Edits to an antibody Fv against ribosomal protein uL23

The target was large ribosomal subunit protein uL23 from Methylococcus capsulatus: MNQIELMRTLIAPVVSEKSTAGAEKNRQFVFRVKPAASKLQIKSAVELMFGVKVDSVRILNVKGKSKRFGRFMGQRSDWKKAYVKLKPGFDIELAVN

Starting Fv, with heavy (HC) and light (LC) chains each numbered sequentially: VH: EVQLVQSGAEVKKPGASVKVSCKASGYTLSISHIHWVRQAPGQGLEWIGGIYTVYDLTKYRRKFQGRVTMTADTSTSTVYMELSSLRSEDTAVYYCTRYRVTLFNSGFDYWGQGTLVTVSS VL: DVQVTQSPSSLSASVGDRVTITCRSSQSISGFYFLNFFSWYLHKPGKAPQLLIYGASSRASGVPDRFSGSGSGTDFTLTISSLQPEDFATYYCLQALLFTFTFGQGTKVEIK

A model of the two together, with the target as the first chain:
């Protein structure tokens, strides 16, 4: 296992009203991940990084949107979102209290 | 409230072993990262290693590899650090501490009171 | 192997002084963007270390706002804006990388 590559799998948490509710209610956390990341890599990264056990990982590829940029259209990069549900008895806190 | 309570001071001879306990309360040890840090007289803080109880995984600083063993007993909420082949330079105060990783931050947020280990002939 | 160089190793200051302590890492802290692998601790003789700053710039619970942290990449700074009598202690930075932890060598802040 390449720990450096594993630690680079998770790019950022995705924070919104919806994702916060999922975390509090369902032990489900949302991350932006590397486009090439597999479900297994995402599971391993979350488990190792946060000291938890993962029940399931669901992936969503999000298409970049076209955006007018002067006289021509530009395209934002596609990105990958992961929905990670933790096994019962595990949690990831939002901040240190 | 989170608390880490360590076993009492020890006096050892060179070549012996010492086993220091760290009892956790106020949180679930089975989802915790417990680490050990020491400070020798006149020296700075030195990380020794840690145990990641979710995976029963240990990681040790290279200079301690082969001399240190960390274990956890989740039924008693206690983590142990055993250091063998003691030398006089192992004289130090040994702390257990919780490594906390949240969604946005990480750090050693709670510390045991420390255990003085003295190695003398 | 990560090396962390902390400076100064000691300083003398008076109550009310602004104090700045720096740490430089031999490797950039990168990987998981929203987790800064850098924190600051206060340590007094006979007491356990105390977390001051985590995530490079966030104050731990109960830490007064005179303490602030900043930095990114390889260079990190702890600032005490107005030194108080209880702030005379030794300060340590910590870098966490790949579940390996390296303390700076410490900065002893002494009363002048």
């Amino acid at each position: 296992m390449n720990q450096i590559e594993l630690m680079r799998t998770l790019i950022a948490p995705v924070v919104s009203e919806k994702s916060t509710a999922g975390a509090e209610k369902n032990r489900q956390f949302v991350f932006r991940v590397k486009p090439a990341a597999s479900k297994l890599q995402i599971k391993s990264a979350v488990e190792l990084m946060f000291g938890v056990k993962v029940d399931s990982v669901r992936i969503l590829n999000v298409k970049g949107k076209s955006k007018r940029f002067g006289r021509f259209m530009g395209q934002r990069s596609d990105w990958k979102k992961a929905y990670v549900k933790l096994k019962p008895g595990f949690d990831i806190e939002l901040a240190v209290n | 409230e989170v608390q880490l309570v360590q076993s009492g001071a020890e006096v050892k001879k060179p070549g012996a072993s010492v086993k220091v306990s760290c009892k956790a309360s106020g949180y679930t040890l089975s989802i915790s990262h417990i680490h050990w840090v020491r400070q020798a007289p006149g020296q700075g803080l030195e990380w020794i290693g840690g145990i990641y109880t979710v995976y029963d995984l240990t990681k040790y600083r290279r200079k301690f590899q082969g001399r240190v063993t960390m274990t956890a007993d989740t039924s008693t909420s206690t983590v142990y650090m055993e250091l063998s082949s003691l030398r006089s330079e192992d004289t130090a105060v040994y702390y257990c501490t919780r490594y906390r990783v949240t969604l946005f931050n990480s750090g050693f947020d709670y510390w045991g009171q420390g255990t003085l280990v003295t190695v003398s002939s | 192997d990560v090396q962390v160089t902390q400076s100064p190793s000691s300083l003398s200051a008076s109550v009310g002084d602004r104090v700045t302590i720096t740490c430089r890492s031999s490797q950039s802290i990168s990987g998981f963007y929203f987790l800064n692998f850098f924190s600051w601790y206060l340590h007094k003789p006979g007491k356990a270390p105390q977390l001051l700053i985590y995530g490079a710039s966030s104050r731990a619970s109960g830490v007064p706002d005179r303490f602030s942290g900043s930095g990114s990449g390889t260079d990190f700074t702890l600032t005490i804006s107005s030194l108080q009598p209880e702030d005379f202690a030794t300060y340590y930075c910590l870098q966490a990388l790949l579940f390996t932890f390296t303390f700076g060598q410490g900065t002893k802040v002494e009363i002048k």

All structures and outcomes were computed, and none was confirmed by experiment.

1. Against the target, HC T102G with LC F34W and L98F made for a better predicted binder, and all were kept. In CDR-L1, the larger LC Trp34 retained target Ile11, Ala12, Pro13 and Phe50 and added Leu10, Phe31 and Met49, a nonpolar patch suited to an indole ring. HC Gly102 gave up the threonine's packing on target Glu93, Ala95 and Val96, while LC Phe98 traded target Gln3 and Met7 for Ile4. No single edit could be credited.

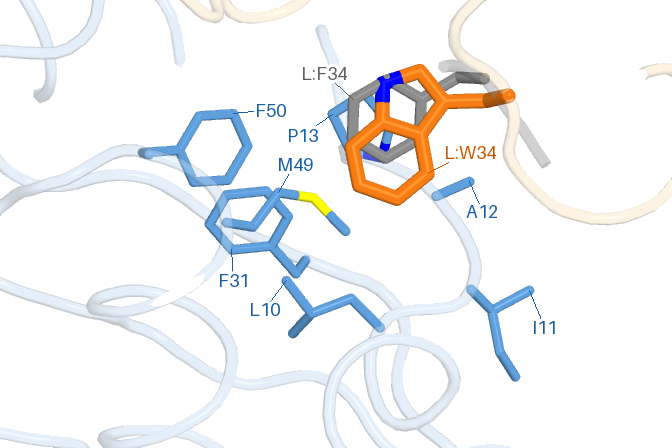
LC F34W beside target Leu10 to Pro13, Phe31, Met49 and Phe50, with the old side chain gray, the new one orange and target residues blue. Each close-up shows one of several predicted models, with close polar atoms joined by dashes; the discussion ignores those that don't recur across predictions.

2. Carrying LC F32I and L35M, the binder was predicted to attach less firmly, and both were dropped. LC residue 32 still only grazed target Arg8, and LC residue 35 still lay against target Met49, so the contacts did not explain the loss.

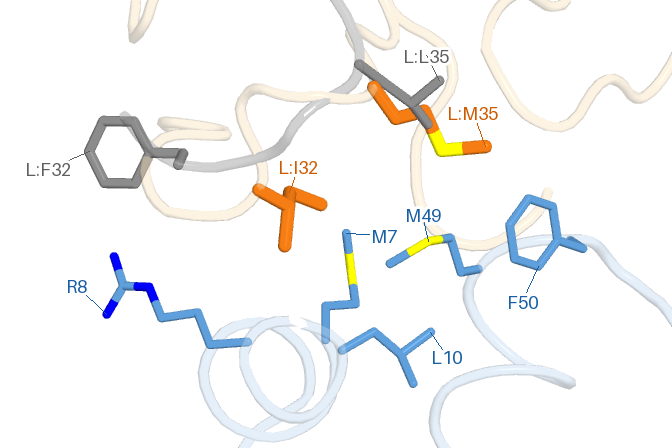
LC F32I and L35M with target Met7, Arg8, Leu10, Met49 and Phe50.

3. When the binder took on HC V101E, HC F104Y and LC W34Y, its modelled engagement was greatly impaired. The pose shifted, LC Tyr34 had no stable hold on the patch that tryptophan had covered, and HC Arg100 lost its salt bridge to target Glu93. HC Glu101 gained a backbone hydrogen bond with target Glu93, and HC Tyr104 exchanged target Val15 for Val96, apparently without compensating. The edits were discarded.

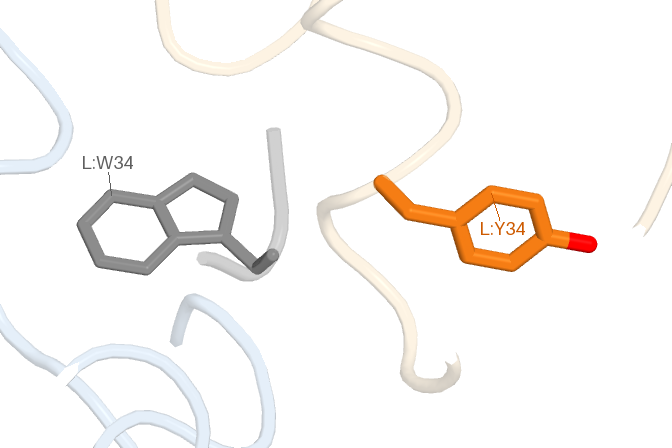
LC W34Y, with the old binder laid onto the new pose and no target residue near enough to draw.

4. HC H33N, L57T and R100V, compared with the best design so far, produced looser predicted binding and were set aside. The short, uncharged HC Val100 could not replace the arginine's salt bridge to target Glu93, a plausible cause. However, HC Asn33 also merely brushed target Gly51, where histidine had packed. HC residue 57 stayed marginal.

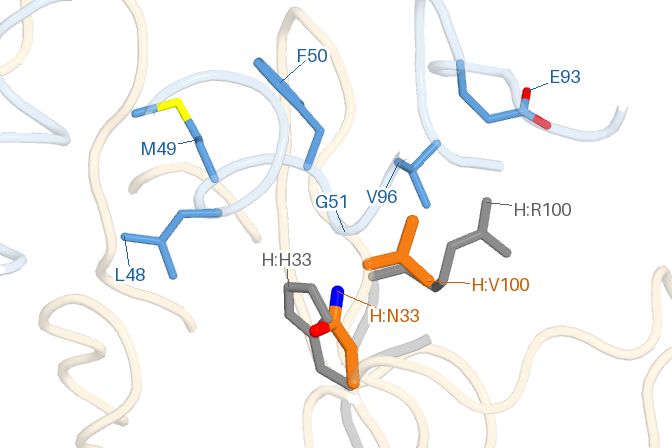
HC H33N and R100V with target Leu48 to Gly51, Glu93 and Val96.

5. Predicted binding after HC G107V and LC A56V was better than that of the best design so far, and both were carried forward. HC Val107 gave CDR-H3 a hydrophobic contact with target Val96 that glycine had lacked, whereas LC Val56 remained off the interface. The pose also shifted: HC Tyr52 hydrogen-bonded to the backbone of target Gly89 and rested on Phe90, while HC Leu103 left target Leu94. The gain may have come from the valine contact, the new pose or both.

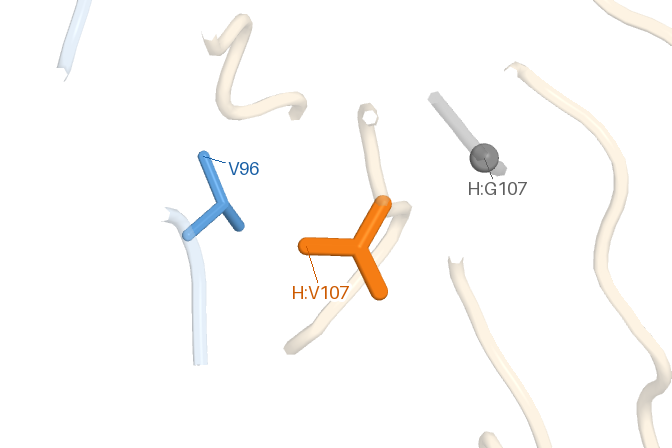
HC G107V with target Val96.

6. HC Y55F, HC L57I and LC L35P made for a far worse binder in the prediction and were rejected. Lacking a hydroxyl, HC Phe55 lost the hydrogen bond to the backbone of target Pro88. HC Ile57 left target Lys53 and Phe90, LC Pro35 left target Met49, and HC Tyr52 lost its bond to target Gly89. Proline may also have distorted CDR-L1.

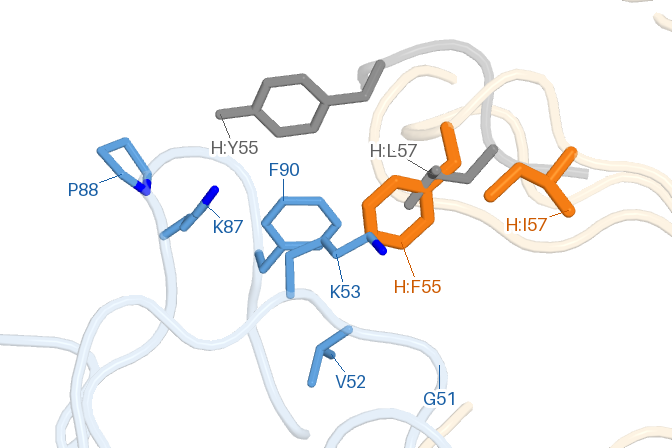
HC Y55F and L57I with target Gly51 to Lys53, Lys87, Pro88 and Phe90.

7. Carrying HC Y55R, the binder was expected to attach about as firmly, so tyrosine stayed. Arginine reproduced both the hydrogen bond to the backbone of target Pro88 and the packing against Phe90. This suggested that a long side chain with a donor could serve here without an aromatic ring.

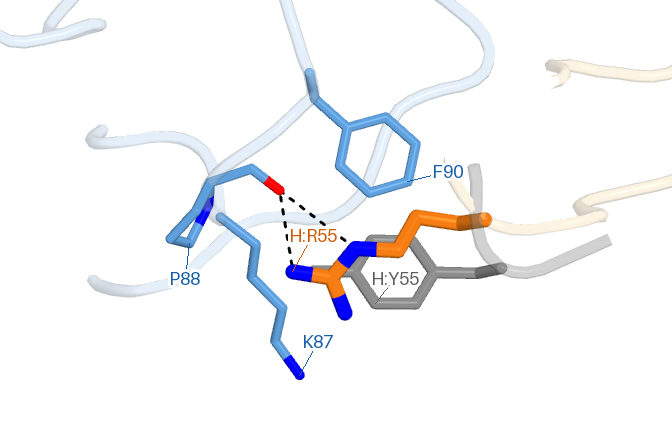
HC Y55R with target Lys87, Pro88 and Phe90.

8. With HC Y52K, Y55W and R100Y, computed engagement was severely impaired, and none was retained. In a shifted pose, CDR-H2 withdrew from the target's Pro88 to Phe90 loop, and HC Lys52 and Trp55 settled by target Leu48. HC Tyr100 hydrogen-bonded to the backbone of target Glu93 but offered no charge for the salt bridge.

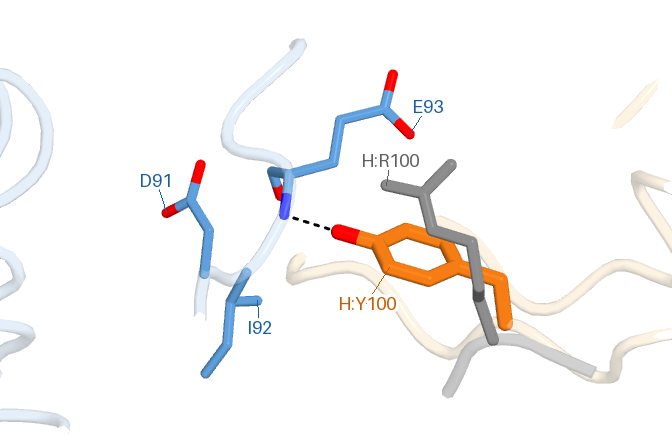
HC R100Y with target Asp91, Ile92 and Glu93, the old binder laid onto the new pose.

9. LC S30D produced predicted binding about equivalent to that of the best design so far and was not adopted. Neither side chain made lasting contact with the target, which probably explained why the added charge was tolerated.

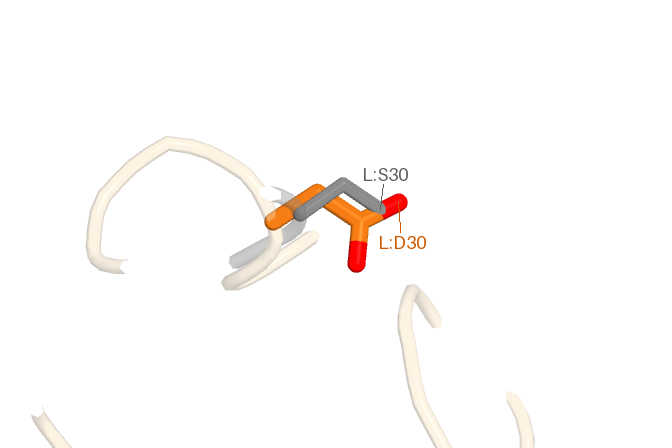
LC S30D, with no target residue near enough to draw.

10. Modelled binding after HC G102L was worse than that of the best design so far, so glycine remained. Leucine packed against target Glu93, Ala95 and Val96, as the original threonine had. Meanwhile, HC Arg100 lost target Val96, HC Tyr52 lost its bond to target Gly89, and LC Phe37 lost target Phe50. Bulk here seemed to displace more useful contacts elsewhere.

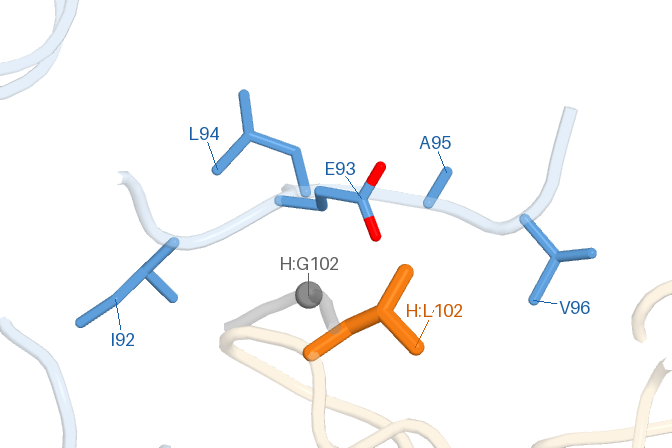
HC G102L with target Ile92 to Val96.

11. Against the target, LC F32M made for an essentially unchanged predicted binder and was not kept. The flexible methionine preserved the nonpolar contact with target Met7 and also reached Met49, without evident benefit.

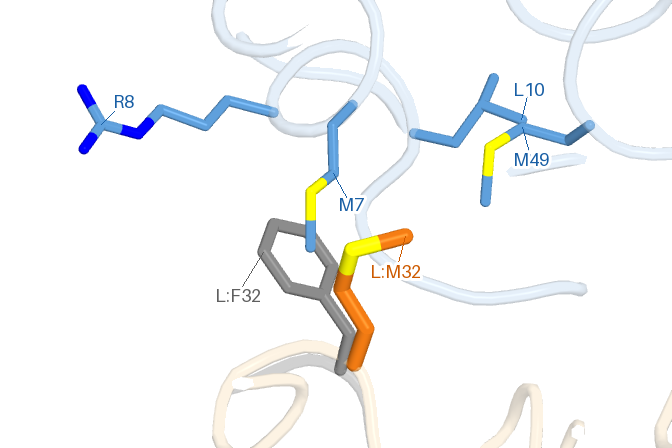
LC F32M with target Met7, Arg8, Leu10 and Met49.

12. Carrying LC F98R, the binder was predicted to attach with similar firmness, and phenylalanine stayed in CDR-L3. Arginine still lay along target Gln3 and Met7 and added a hydrogen bond to Gln3, but gave up Leu48 and Met49. The polar gain may have balanced the hydrophobic loss.

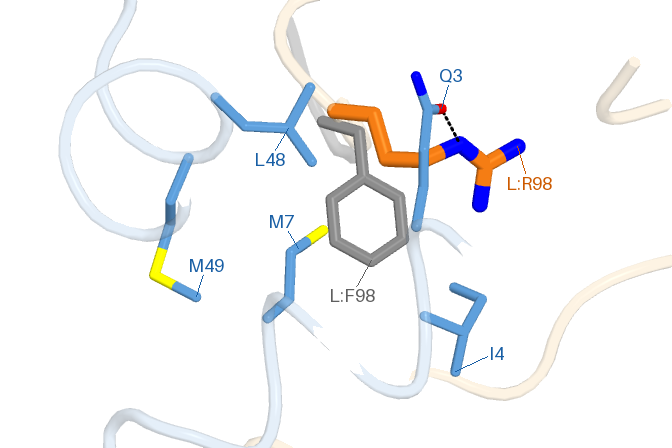
LC F98R with target Gln3, Ile4, Met7, Leu48 and Met49.

13. When the binder took on HC V101L and L103W, its predicted engagement was greatly impaired, and both were discarded. HC Leu101 kept target Phe50 but lost the backbone hydrogen bond with Glu93. HC Trp103 kept its own bond to target Glu93, yet traded Phe31 and Phe50 for Phe29 and Leu94. The enlarged pair probably fitted this hydrophobic surface poorly, though neither edit was tested alone.

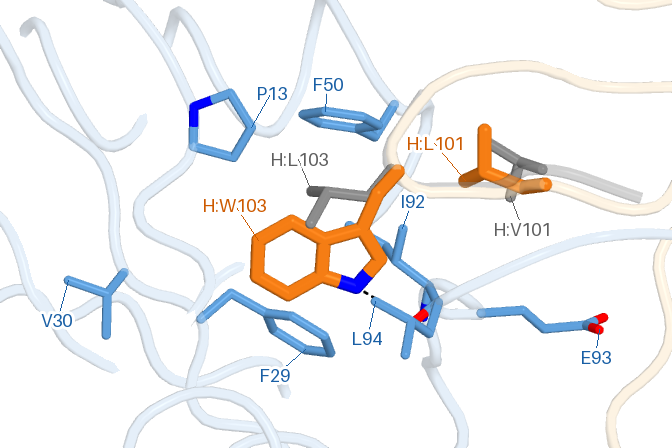
HC L103W and V101L with target Pro13, Phe29, Phe50 and Ile92 to Leu94.

14. HC V54T, set against the best design so far, produced roughly equivalent computed binding and was left out. Threonine, close to valine in shape, sat against target Gly89 in the same way, and its hydroxyl found no partner on the target.

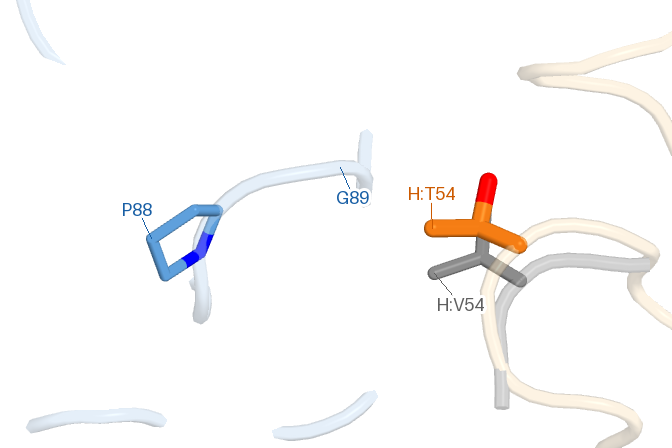
HC V54T with target Pro88 and Gly89.

15. Predicted binding after LC G31L was better than that of the best design so far, and the edit was kept. Leucine only skimmed target Ile4 and Arg8, where glycine had made no stable contact. Elsewhere, HC Tyr55 gained packing on target Pro88, and LC Phe98 exchanged target Met49 for Ile4. The benefit may have been indirect, perhaps through a less flexible CDR-L1.

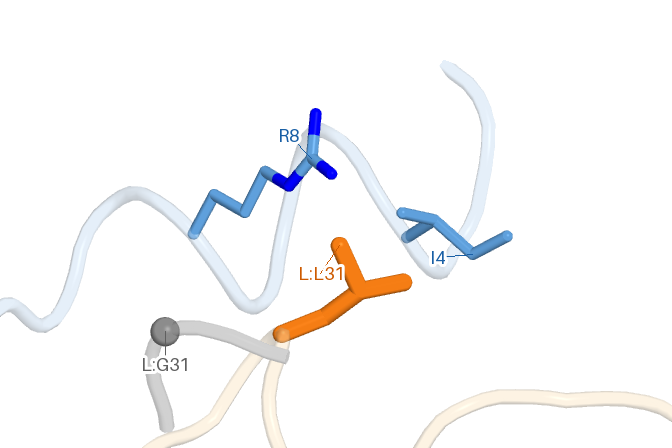
LC G31L with target Ile4 and Arg8, the old binder laid onto the new pose.

16. HC Y52D, HC Y55H and LC F99E made for a worse modelled binder and were dropped. The short HC Asp52 lost target Gly89 and Phe90, while HC His55 moved from target Pro88 and Phe90 to Glu47, Gly51 and Val52. LC Glu99 surrendered the packing on target Phe50 and Gly51, a surface with little to offer a carboxylate.

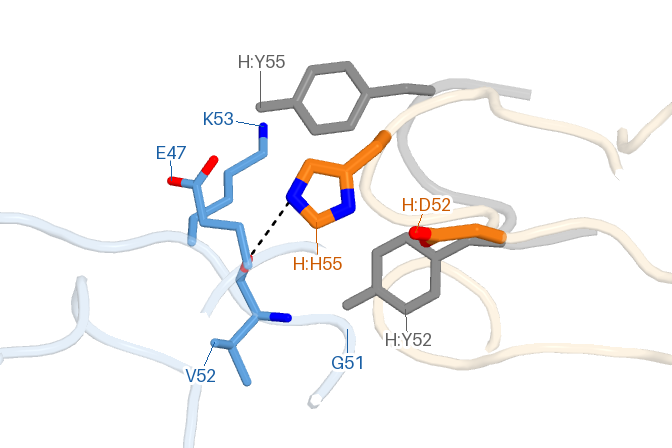
HC Y55H and Y52D with target Glu47 and Gly51 to Lys53, the old binder laid onto the new pose.

17. Carrying HC Y55R, HC R100K and LC F32I, the binder was expected to attach far less firmly, and none was kept. Despite its charge, HC Lys100 made no salt bridge with target Glu93. LC Ile32 lost target Ile4 and Met7, and HC Arg55 moved from target Pro88 and Phe90 to Ser44. Since HC Y55R alone had been neutral in trial 7, the other edits or the combination were the likelier cause.

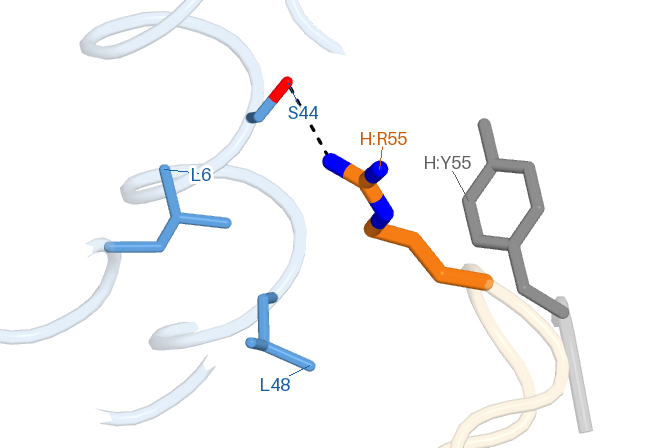
HC Y55R with target Leu6, Ser44 and Leu48, the old binder laid onto the new pose.

18. With LC Y33S, predicted engagement was largely preserved, and the edit was not adopted. Tyrosine had only brushed target Ile11, so losing that contact apparently cost little.

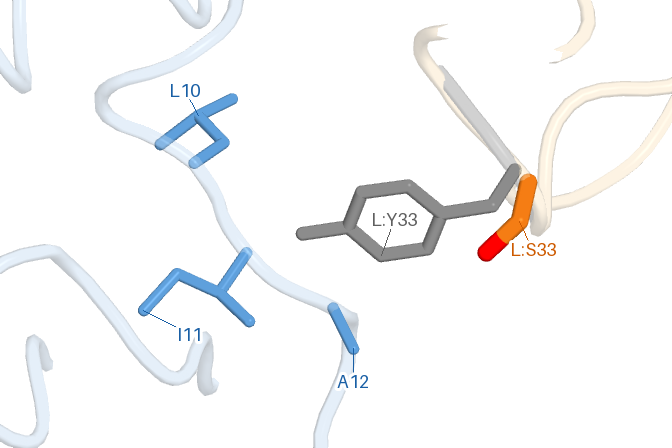
LC Y33S with target Leu10, Ile11 and Ala12.

The overall best design came from trial 15 and carried HC T102G and G107V with LC G31L, F34W, A56V and L98F. It was predicted to bind far better than the start, with a confidently modelled interface.

Final sequence: VH: EVQLVQSGAEVKKPGASVKVSCKASGYTLSISHIHWVRQAPGQGLEWIGGIYTVYDLTKYRRKFQGRVTMTADTSTSTVYMELSSLRSEDTAVYYCTRYRVGLFNSVFDYWGQGTLVTVSS VL: DVQVTQSPSSLSASVGDRVTITCRSSQSISLFYWLNFFSWYLHKPGKAPQLLIYGVSSRASGVPDRFSGSGSGTDFTLTISSLQPEDFATYYCLQALFFTFTFGQGTKVEIK

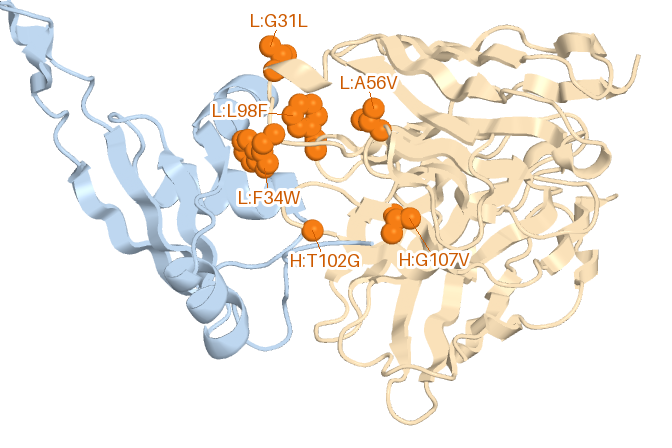
The final complex, with the target pale blue, the binder pale orange and side chains that differ from the start as orange spheres.

The predictions favored a hydrophobic core, with LC Trp34 over target Leu10 to Pro13 and Met49, HC Phe104 on target Pro13 and Val15, and moderately sized HC Val101 and Leu103 against the target's phenylalanines. Target Glu93 anchored CDR-H3 through backbone hydrogen bonds and a salt bridge to HC Arg100, while HC Gly102 left room and HC Val107 met target Val96. At one flank, the target's Pro88 to Phe90 loop suited long hydrogen-bond donors at HC 52 and 55, supported by HC Leu57. At the other, LC Phe32 and Phe98 covered the target's N-terminal helix, with methionine and arginine respectively tolerated, and LC Leu35 and Phe99 covered target Met49 to Gly51.

The predictions disfavored leucine at HC 102. With less certainty, because the edits came in groups, they also argued against replacing HC Arg100, enlarging HC 101 and 103 together, shrinking LC Trp34, placing isoleucine at LC 32 or proline at LC 35, and putting a charge at HC 52 or LC 99.